# Substitution by substitution: a nanobody against acylphosphatase

Our target was acylphosphatase from Thermococcus kodakarensis.

Target sequence: MKRVRAHLRIYGRVQGVGFRWSMSREARKLGVHGWVRNLPDGTVEAVIEGDPERVEALIGWAHQGPPLARVTRVEVKWEEPEGLEGFKVVG

Starting nanobody, numbered sequentially along the chain: QLQLVESGGGLVQAGGSMRLSCAASGSISSTLMGWHRQAPGKQRELVAAINRVYKNIDDSVKGRFTISRDNTKNTVYLQMNSLKVEDTAVYYCARLGIEDNYASIYWGQGTQVTVSS

Predicted structure:
Amino acid sequence: MKRVRAHLRIYGRVQGVGFRWSMSREARKLGVHGWVRNLPDGTVEAVIEGDPERVEALIGWAHQGPPLARVTRVEVKWEEPEGLEGFKVVG
Amino acid sequence: QLQLVESGGGLVQAGGSMRLSCAASGSISSTLMGWHRQAPGKQRELVAAINRVYKNIDDSVKGRFTISRDNTKNTVYLQMNSLKVEDTAVYYCARLGIEDNYASIYWGQGTQVTVSS
Repeated sequence: MKRVRAHLRIYGRVQGVGFRWSMSREARKLGVHGWVRNLPDGTVEAVIEGDPERVEALIGWAHQGPPLARVTRVEVKWEEPEGLEGFKVVG
Repeated sequence: QLQLVESGGGLVQAGGSMRLSCAASGSISSTLMGWHRQAPGKQRELVAAINRVYKNIDDSVKGRFTISRDNTKNTVYLQMNSLKVEDTAVYYCARLGIEDNYASIYWGQGTQVTVSS
């Protein structure tokens, strides 16, 4: 199975704007697995796994975010897949 | 260097239709392409995105706008039906690039769409 894993760090005005909820909704629409959380420094961290093009689509969505977000940077680190199932908001 | 050139914008009456095109200087077959818009005094917002396996249409235009592409012409289209005055904006073609640990958006110059009542 051709599966990829991207570890994201998302910068900007990204907390308190519905980012994690919106990302979980988009991930479910795309069939992308993983998790998302807020970090203490104001950034959002996510891990996303799935089909390469579906993961790419979620990264593209994350660069925009929900309407109230102001994303300034999305860092992407490619990792070996772990076989994650489902998508969770974990913090 | 990749270039994105939008065309097809202009003046249209409310209830009308319009098709925007975005011609890319290189292949789009393996990339995420999209359309964003920016109304006067507003922030740029995502309208639609497409890659080989996925189409996304923003809820505010769902049922009225359709995104498609022609890989042989390296062109992405936005078909806009049932236009409203609120759809007046500059529409930008966008391409996602993922290089060296960053995701970046490459933008076209934009094409004006004006919907009159």

All the structures and binding outcomes here were computed, and none was measured.

## 1. N101G+A103S

We began in the binder's CDR3 with N101G+A103S, and predicted binding improved. Both positions kept their backbone hydrogen bonds to a target strand, at V76 and V74. The serine, an alanine with a hydroxyl added, now packed against target H63 and hydrogen-bonded to it through the side chain, where alanine had used the backbone. Either substitution could have helped, and both passed into the incumbent, our best design so far.

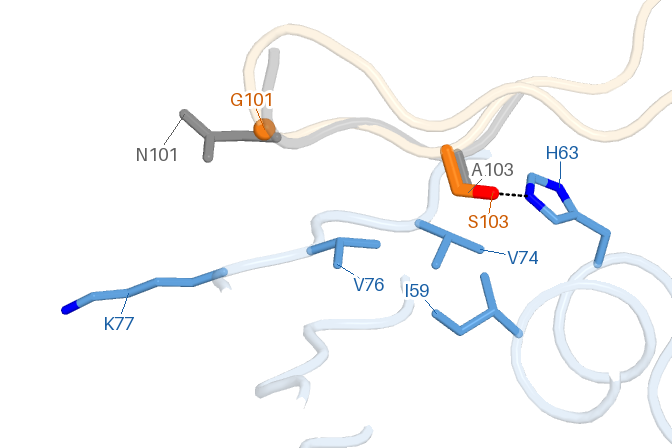
N101G+A103S near target H63, V74 and V76, with old side chains gray, new ones orange and target residues blue. These views use one predicted model apiece and draw its polar contacts as dashes; the text follows the consensus of the predictions, so the two can differ.

## 2. T31I+S103R

T31I+S103R was strongly disfavored by the calculation. Binder T31 had only grazed target E56, while S103 had fitted against target H63 and V74. Arginine may have been too large there, but the mutant could not be placed reliably on the target, so that remained a guess.

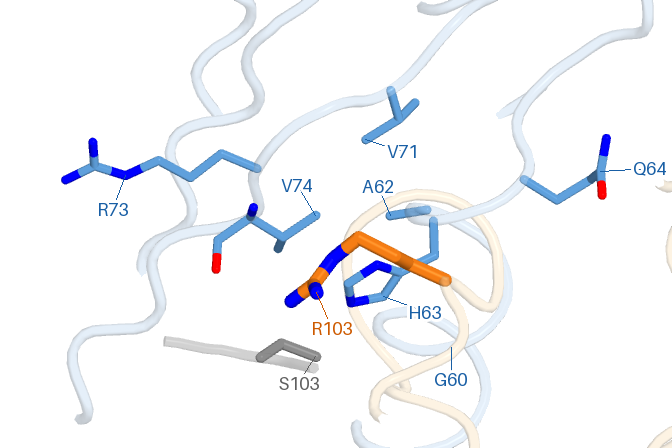
S103R laid onto the incumbent's pose, near target H63, R73 and V74.

## 3. S103L+I105F

With S103L+I105F, predicted binding fell sharply. The leucine reached target I59 but gave up serine's hydrogen bond to H63, and the phenylalanine lay against that histidine as isoleucine had. Binder N51, L96 and I98 also lost contacts, suggesting that the added bulk disturbed the wider fit.

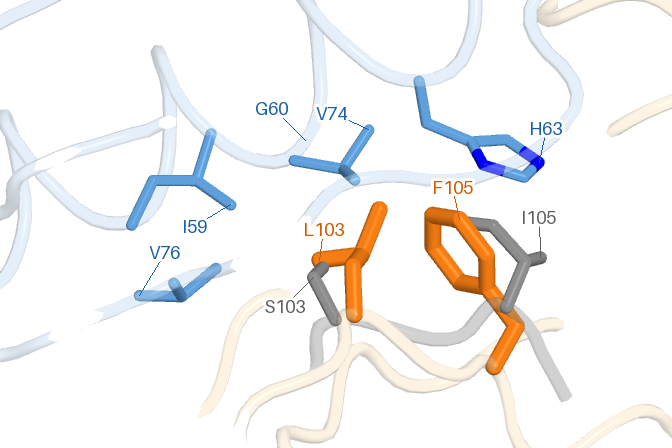
S103L+I105F beside target I59, H63 and V74.

## 4. Y102I+I105W

Y102I+I105W was expected to enhance affinity, and it became the incumbent. The isoleucine settled against target R73, where tyrosine had merely skimmed the strand. The tryptophan covered target G60 as well as H63, and a broad ring plausibly suited the open helix surface that glycine leaves. Together these gains apparently outweighed some lost packing at binder I98 and S103.

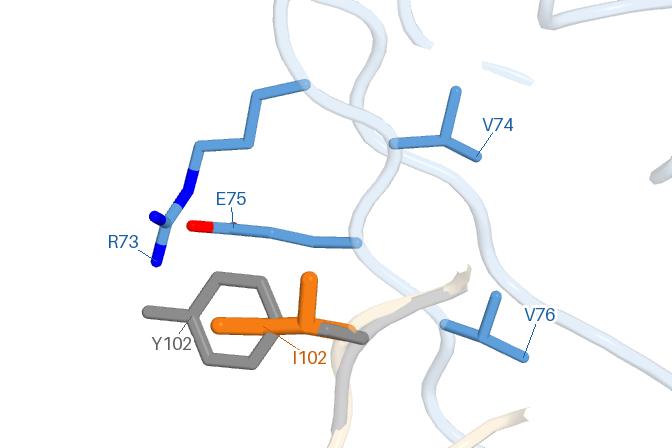
Y102I along target R73, V74 and E75.

## 5. T31Y+Y54L

The calculation favored T31Y+Y54L, so both substitutions were carried forward. Binder position 31 still hardly met target E56. The leucine kept tyrosine's contact with target A57, added R54, and let go of E26 and L30. Binder N56 then took up those two partners, and the backbone of binder I57 bonded to target K29. Perhaps the smaller side chain let CDR2 settle closer, although its effect was never isolated.

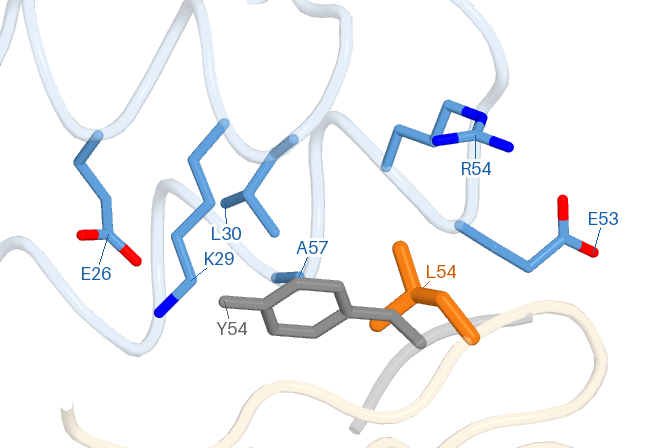
Y54L among target E26, L30, R54 and A57.

## 6. S30D+V53Y

S30D+V53Y reduced predicted binding. The tyrosine rested on target E53 just as valine had, and binder position 30 stayed at the fringe of target E56, but binder L54 and L96 lost some packing. An acid near a glutamate might have been responsible, or the larger ring.

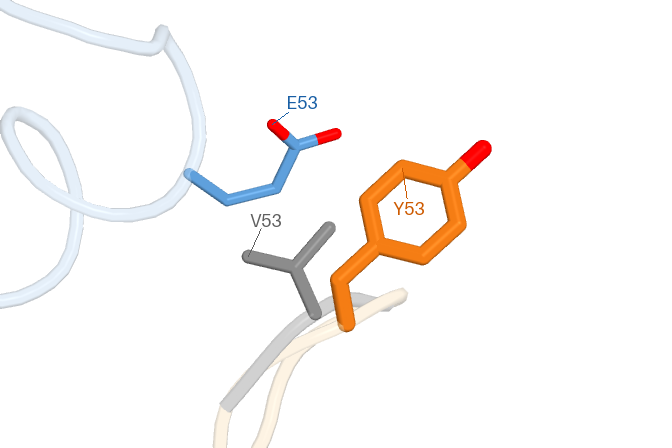
V53Y next to target E53.

## 7. N56K+S103L

N56K+S103L was expected to reduce affinity greatly, and it gave no trustworthy complex. In the incumbent, binder N56 had hydrogen-bonded to target E26 and K29, and binder S103 to target H63. Lysine may have been repelled by K29, and leucine had no hydroxyl to offer the histidine.

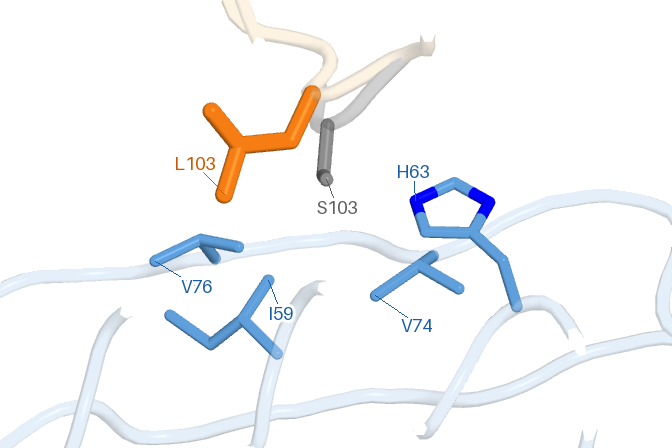
S103L laid onto the incumbent's pose, near target I59, H63 and V74.

## 8. V53H+S104N

V53H+S104N left predicted binding essentially unchanged, and the incumbent stayed. The histidine added hydrogen bonds to target E53, while binder position 104 remained marginal to target H63. Meanwhile binder L32 lost its backbone bond to target E56, and binder L54 left target A57, so gains and losses may have cancelled.

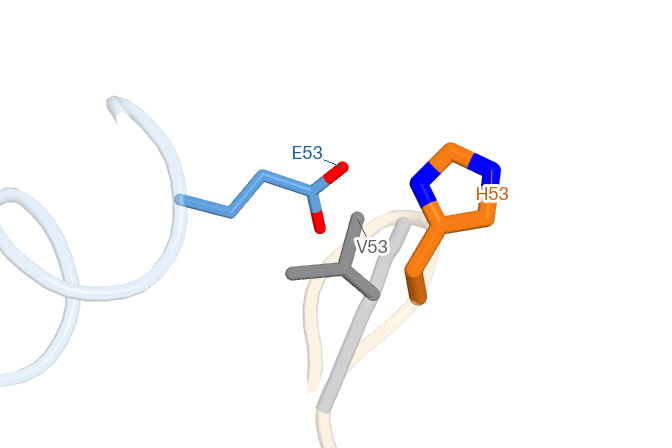
V53H beside target E53.

## 9. N51K+S103D

The calculation heavily disfavored N51K+S103D and found no dependable binding arrangement. Binder N51 had hydrogen-bonded to target E56 and the backbone of E53. You might expect lysine to suit such acidic neighbors, but it may have been too long for those bonds. Aspartate, for its part, would have brought a charge against the hydrophobic target V74.

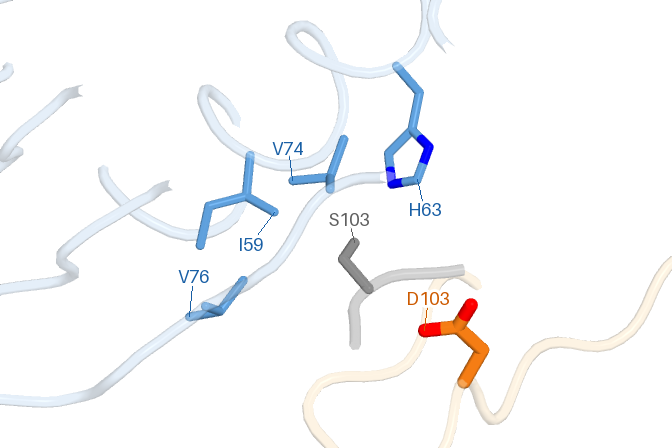
S103D laid onto the incumbent's pose, near target H63, V74 and V76.

## 10. R52S+S103Y

Predicted binding was much reduced by R52S+S103Y. At binder position 52, hydrogen bonds replaced the salt bridge and packing with target E53. The tyrosine reached target I59, V76 and W78 but lacked the side-chain bond to H63, and binder L32 and N51 lost their bonds to target E56. The new packing apparently could not pay for these polar losses.

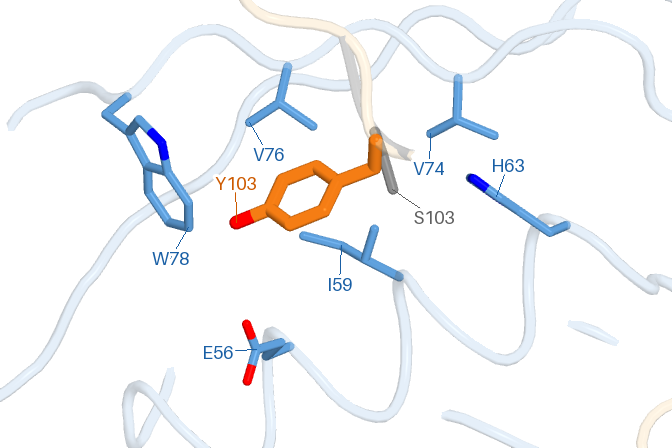
S103Y among target I59, H63, V76 and W78.

## 11. L32K+I102Q

L32K+I102Q brought a large drop in predicted binding, with no credible pose to inspect. Binder L32 had lain against target E56 and A57, whereas binder I102 had been only loosely engaged in this incumbent. A charge at the packed position seemed the likelier cause.

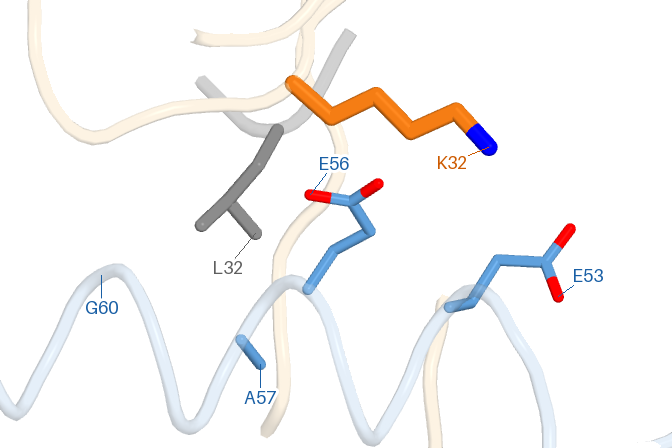
L32K near target E53, E56 and A57.

## 12. I98K+I102Q

I98K+I102Q was disfavored by the calculation. The glutamine made contact with target R73, but the lysine abandoned isoleucine's packing against target I59 and V76 and only brushed E56 and W78. That hydrophobic patch probably had little to offer a charged side chain.

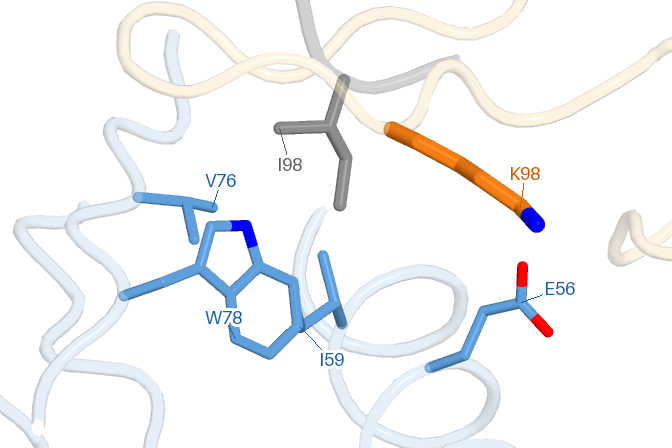
I98K near target I59, V76 and W78.

## 13. R52K+L54E

For R52K+L54E, expected affinity was far lower. Yet the charges looked well matched: lysine kept the salt bridge to target E53, and glutamate formed one with target R54. The cost may have lain nearby, where binder N56 lost its hold on target E26, K29 and L30.

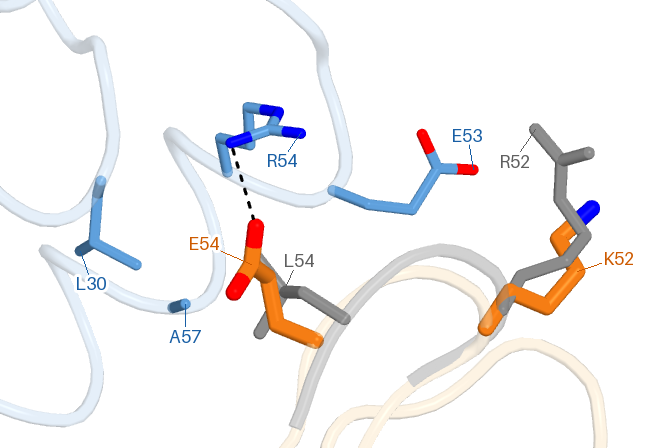
R52K+L54E beside target L30, E53 and R54.

## 14. I57Y+S103A

Predicted binding was about the same with I57Y+S103A, and we kept the incumbent. Binder position 57 bonded to target K29 through its backbone, which tyrosine preserved. Alanine lost the hydroxyl bond to target H63 but kept the backbone bonds to H63 and V74. This suggested that small size mattered more than the hydroxyl at position 103.

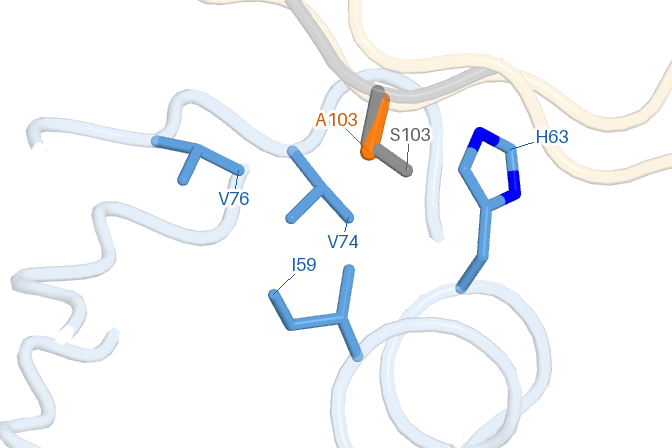
S103A beside target H63 and V74.

## 15. I98V+W105M

I98V+W105M was expected to reduce affinity. Valine still touched target V76 but no longer reached I59. Methionine stayed on target H63 but lost both the packing and the hydrogen bond that tryptophan had made with G60. Either smaller side chain could have accounted for the decline.

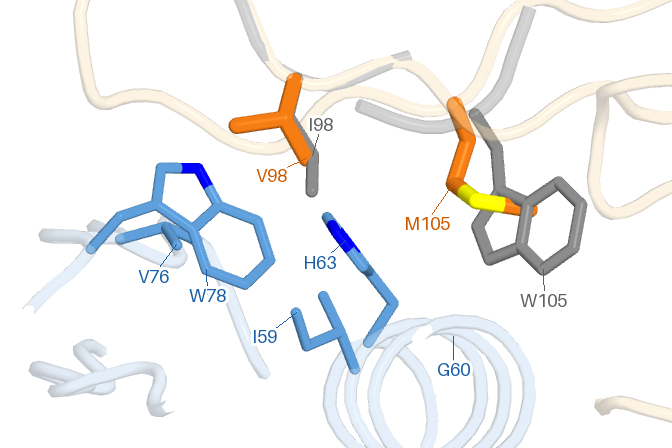
I98V+W105M near target I59, G60, H63 and V76.

## 16. L96F+I98F

The calculation was roughly indifferent to L96F+I98F, so neither substitution was kept. The rings spread farther over the target, adding E56, H63 and W78 to these positions' partners. However, binder L32 and N51 lost their hydrogen bonds to target E56, possibly offsetting the extra coverage.

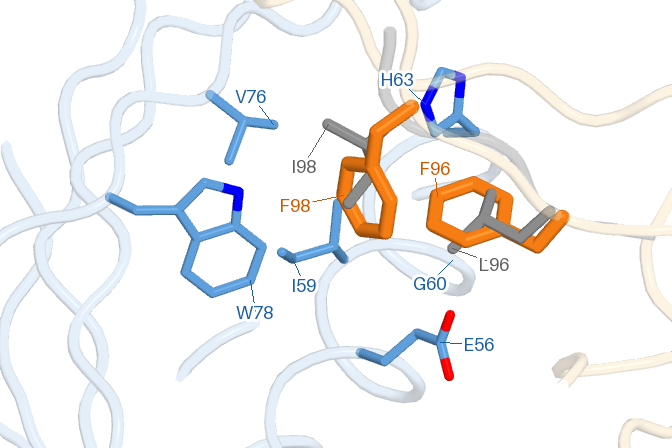
L96F+I98F among target E56, I59, H63 and W78.

## 17. Y31L+L54P

Y31L+L54P cut predicted binding severely. The leucine found no lasting contact, and the proline exchanged target A57 for L30 while staying on R54. Binder L32, N51 and N56 all lost hydrogen bonds, perhaps because proline's restricted backbone reshaped CDR2.

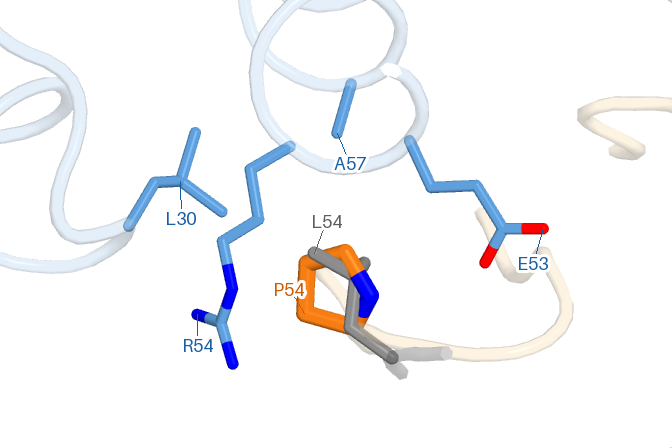
L54P near target L30, R54 and A57.

## 18. L32I+G101A

L32I+G101A was strongly disfavored in the prediction. Isoleucine still packed against target E56 and A57, though without the backbone bond to E56, and alanine kept the bond to target V76. Binder N51, N56 and I57 lost contacts too. The local changes did not readily explain so large an effect.

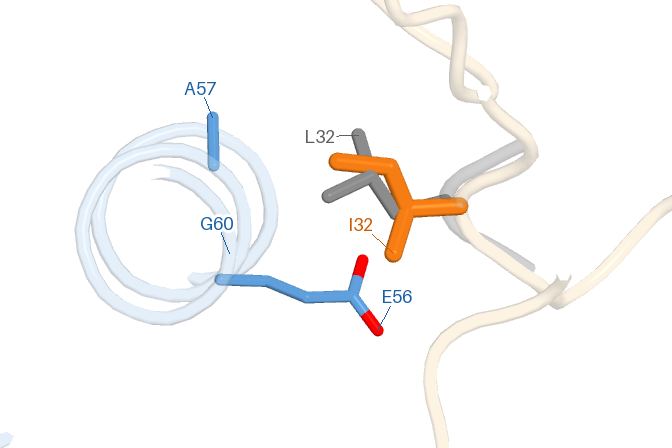
L32I beside target E56, A57 and G60.

## What this target asked of a binder

The best design overall was mutant 5, carrying T31Y+Y54L+N101G+Y102I+A103S+I105W. Its predicted binding was far better than that of the starting nanobody, and its interface was modelled with confidence.

Final sequence: QLQLVESGGGLVQAGGSMRLSCAASGSISSYLMGWHRQAPGKQRELVAAINRVLKNIDDSVKGRFTISRDNTKNTVYLQMNSLKVEDTAVYYCARLGIEDGISSWYWGQGTQVTVSS

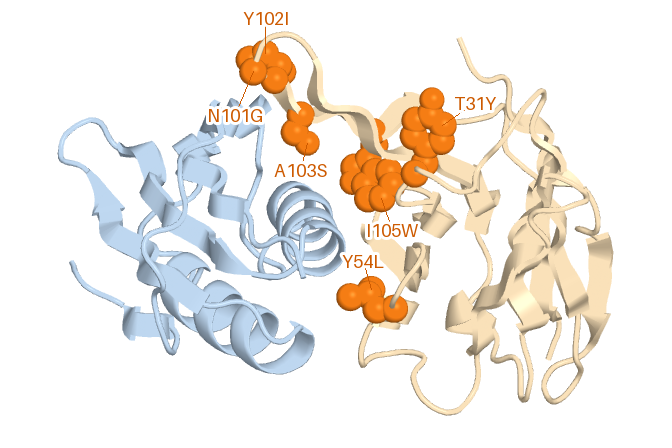
The whole final complex, with the target pale blue, the binder pale orange and the substituted side chains as orange spheres.

In CDR3, the predictions favored backbone pairing of binder G101 and S103 with target V76 and V74. Position 103 did best small, as serine or alanine, and every mutant with a larger or charged residue there fared much worse. Binder positions 96 and 98 suited hydrophobic side chains long enough to reach target I59, and position 105 suited a tryptophan across target G60 and H63.

In the other loops, the predictions favored binder L32 against target E56 and A57, binder N51 and R52 as polar partners for target E56 and E53, and a leucine at 54 alongside binder N56, which bonded to target E26 and K29.

They argued against lysine at binder positions 32, 51, 56 and 98, against glutamate or proline at 54, and against buying extra packing with existing hydrogen bonds. Because the substitutions always came in pairs, each of these single-position preferences remained an inference.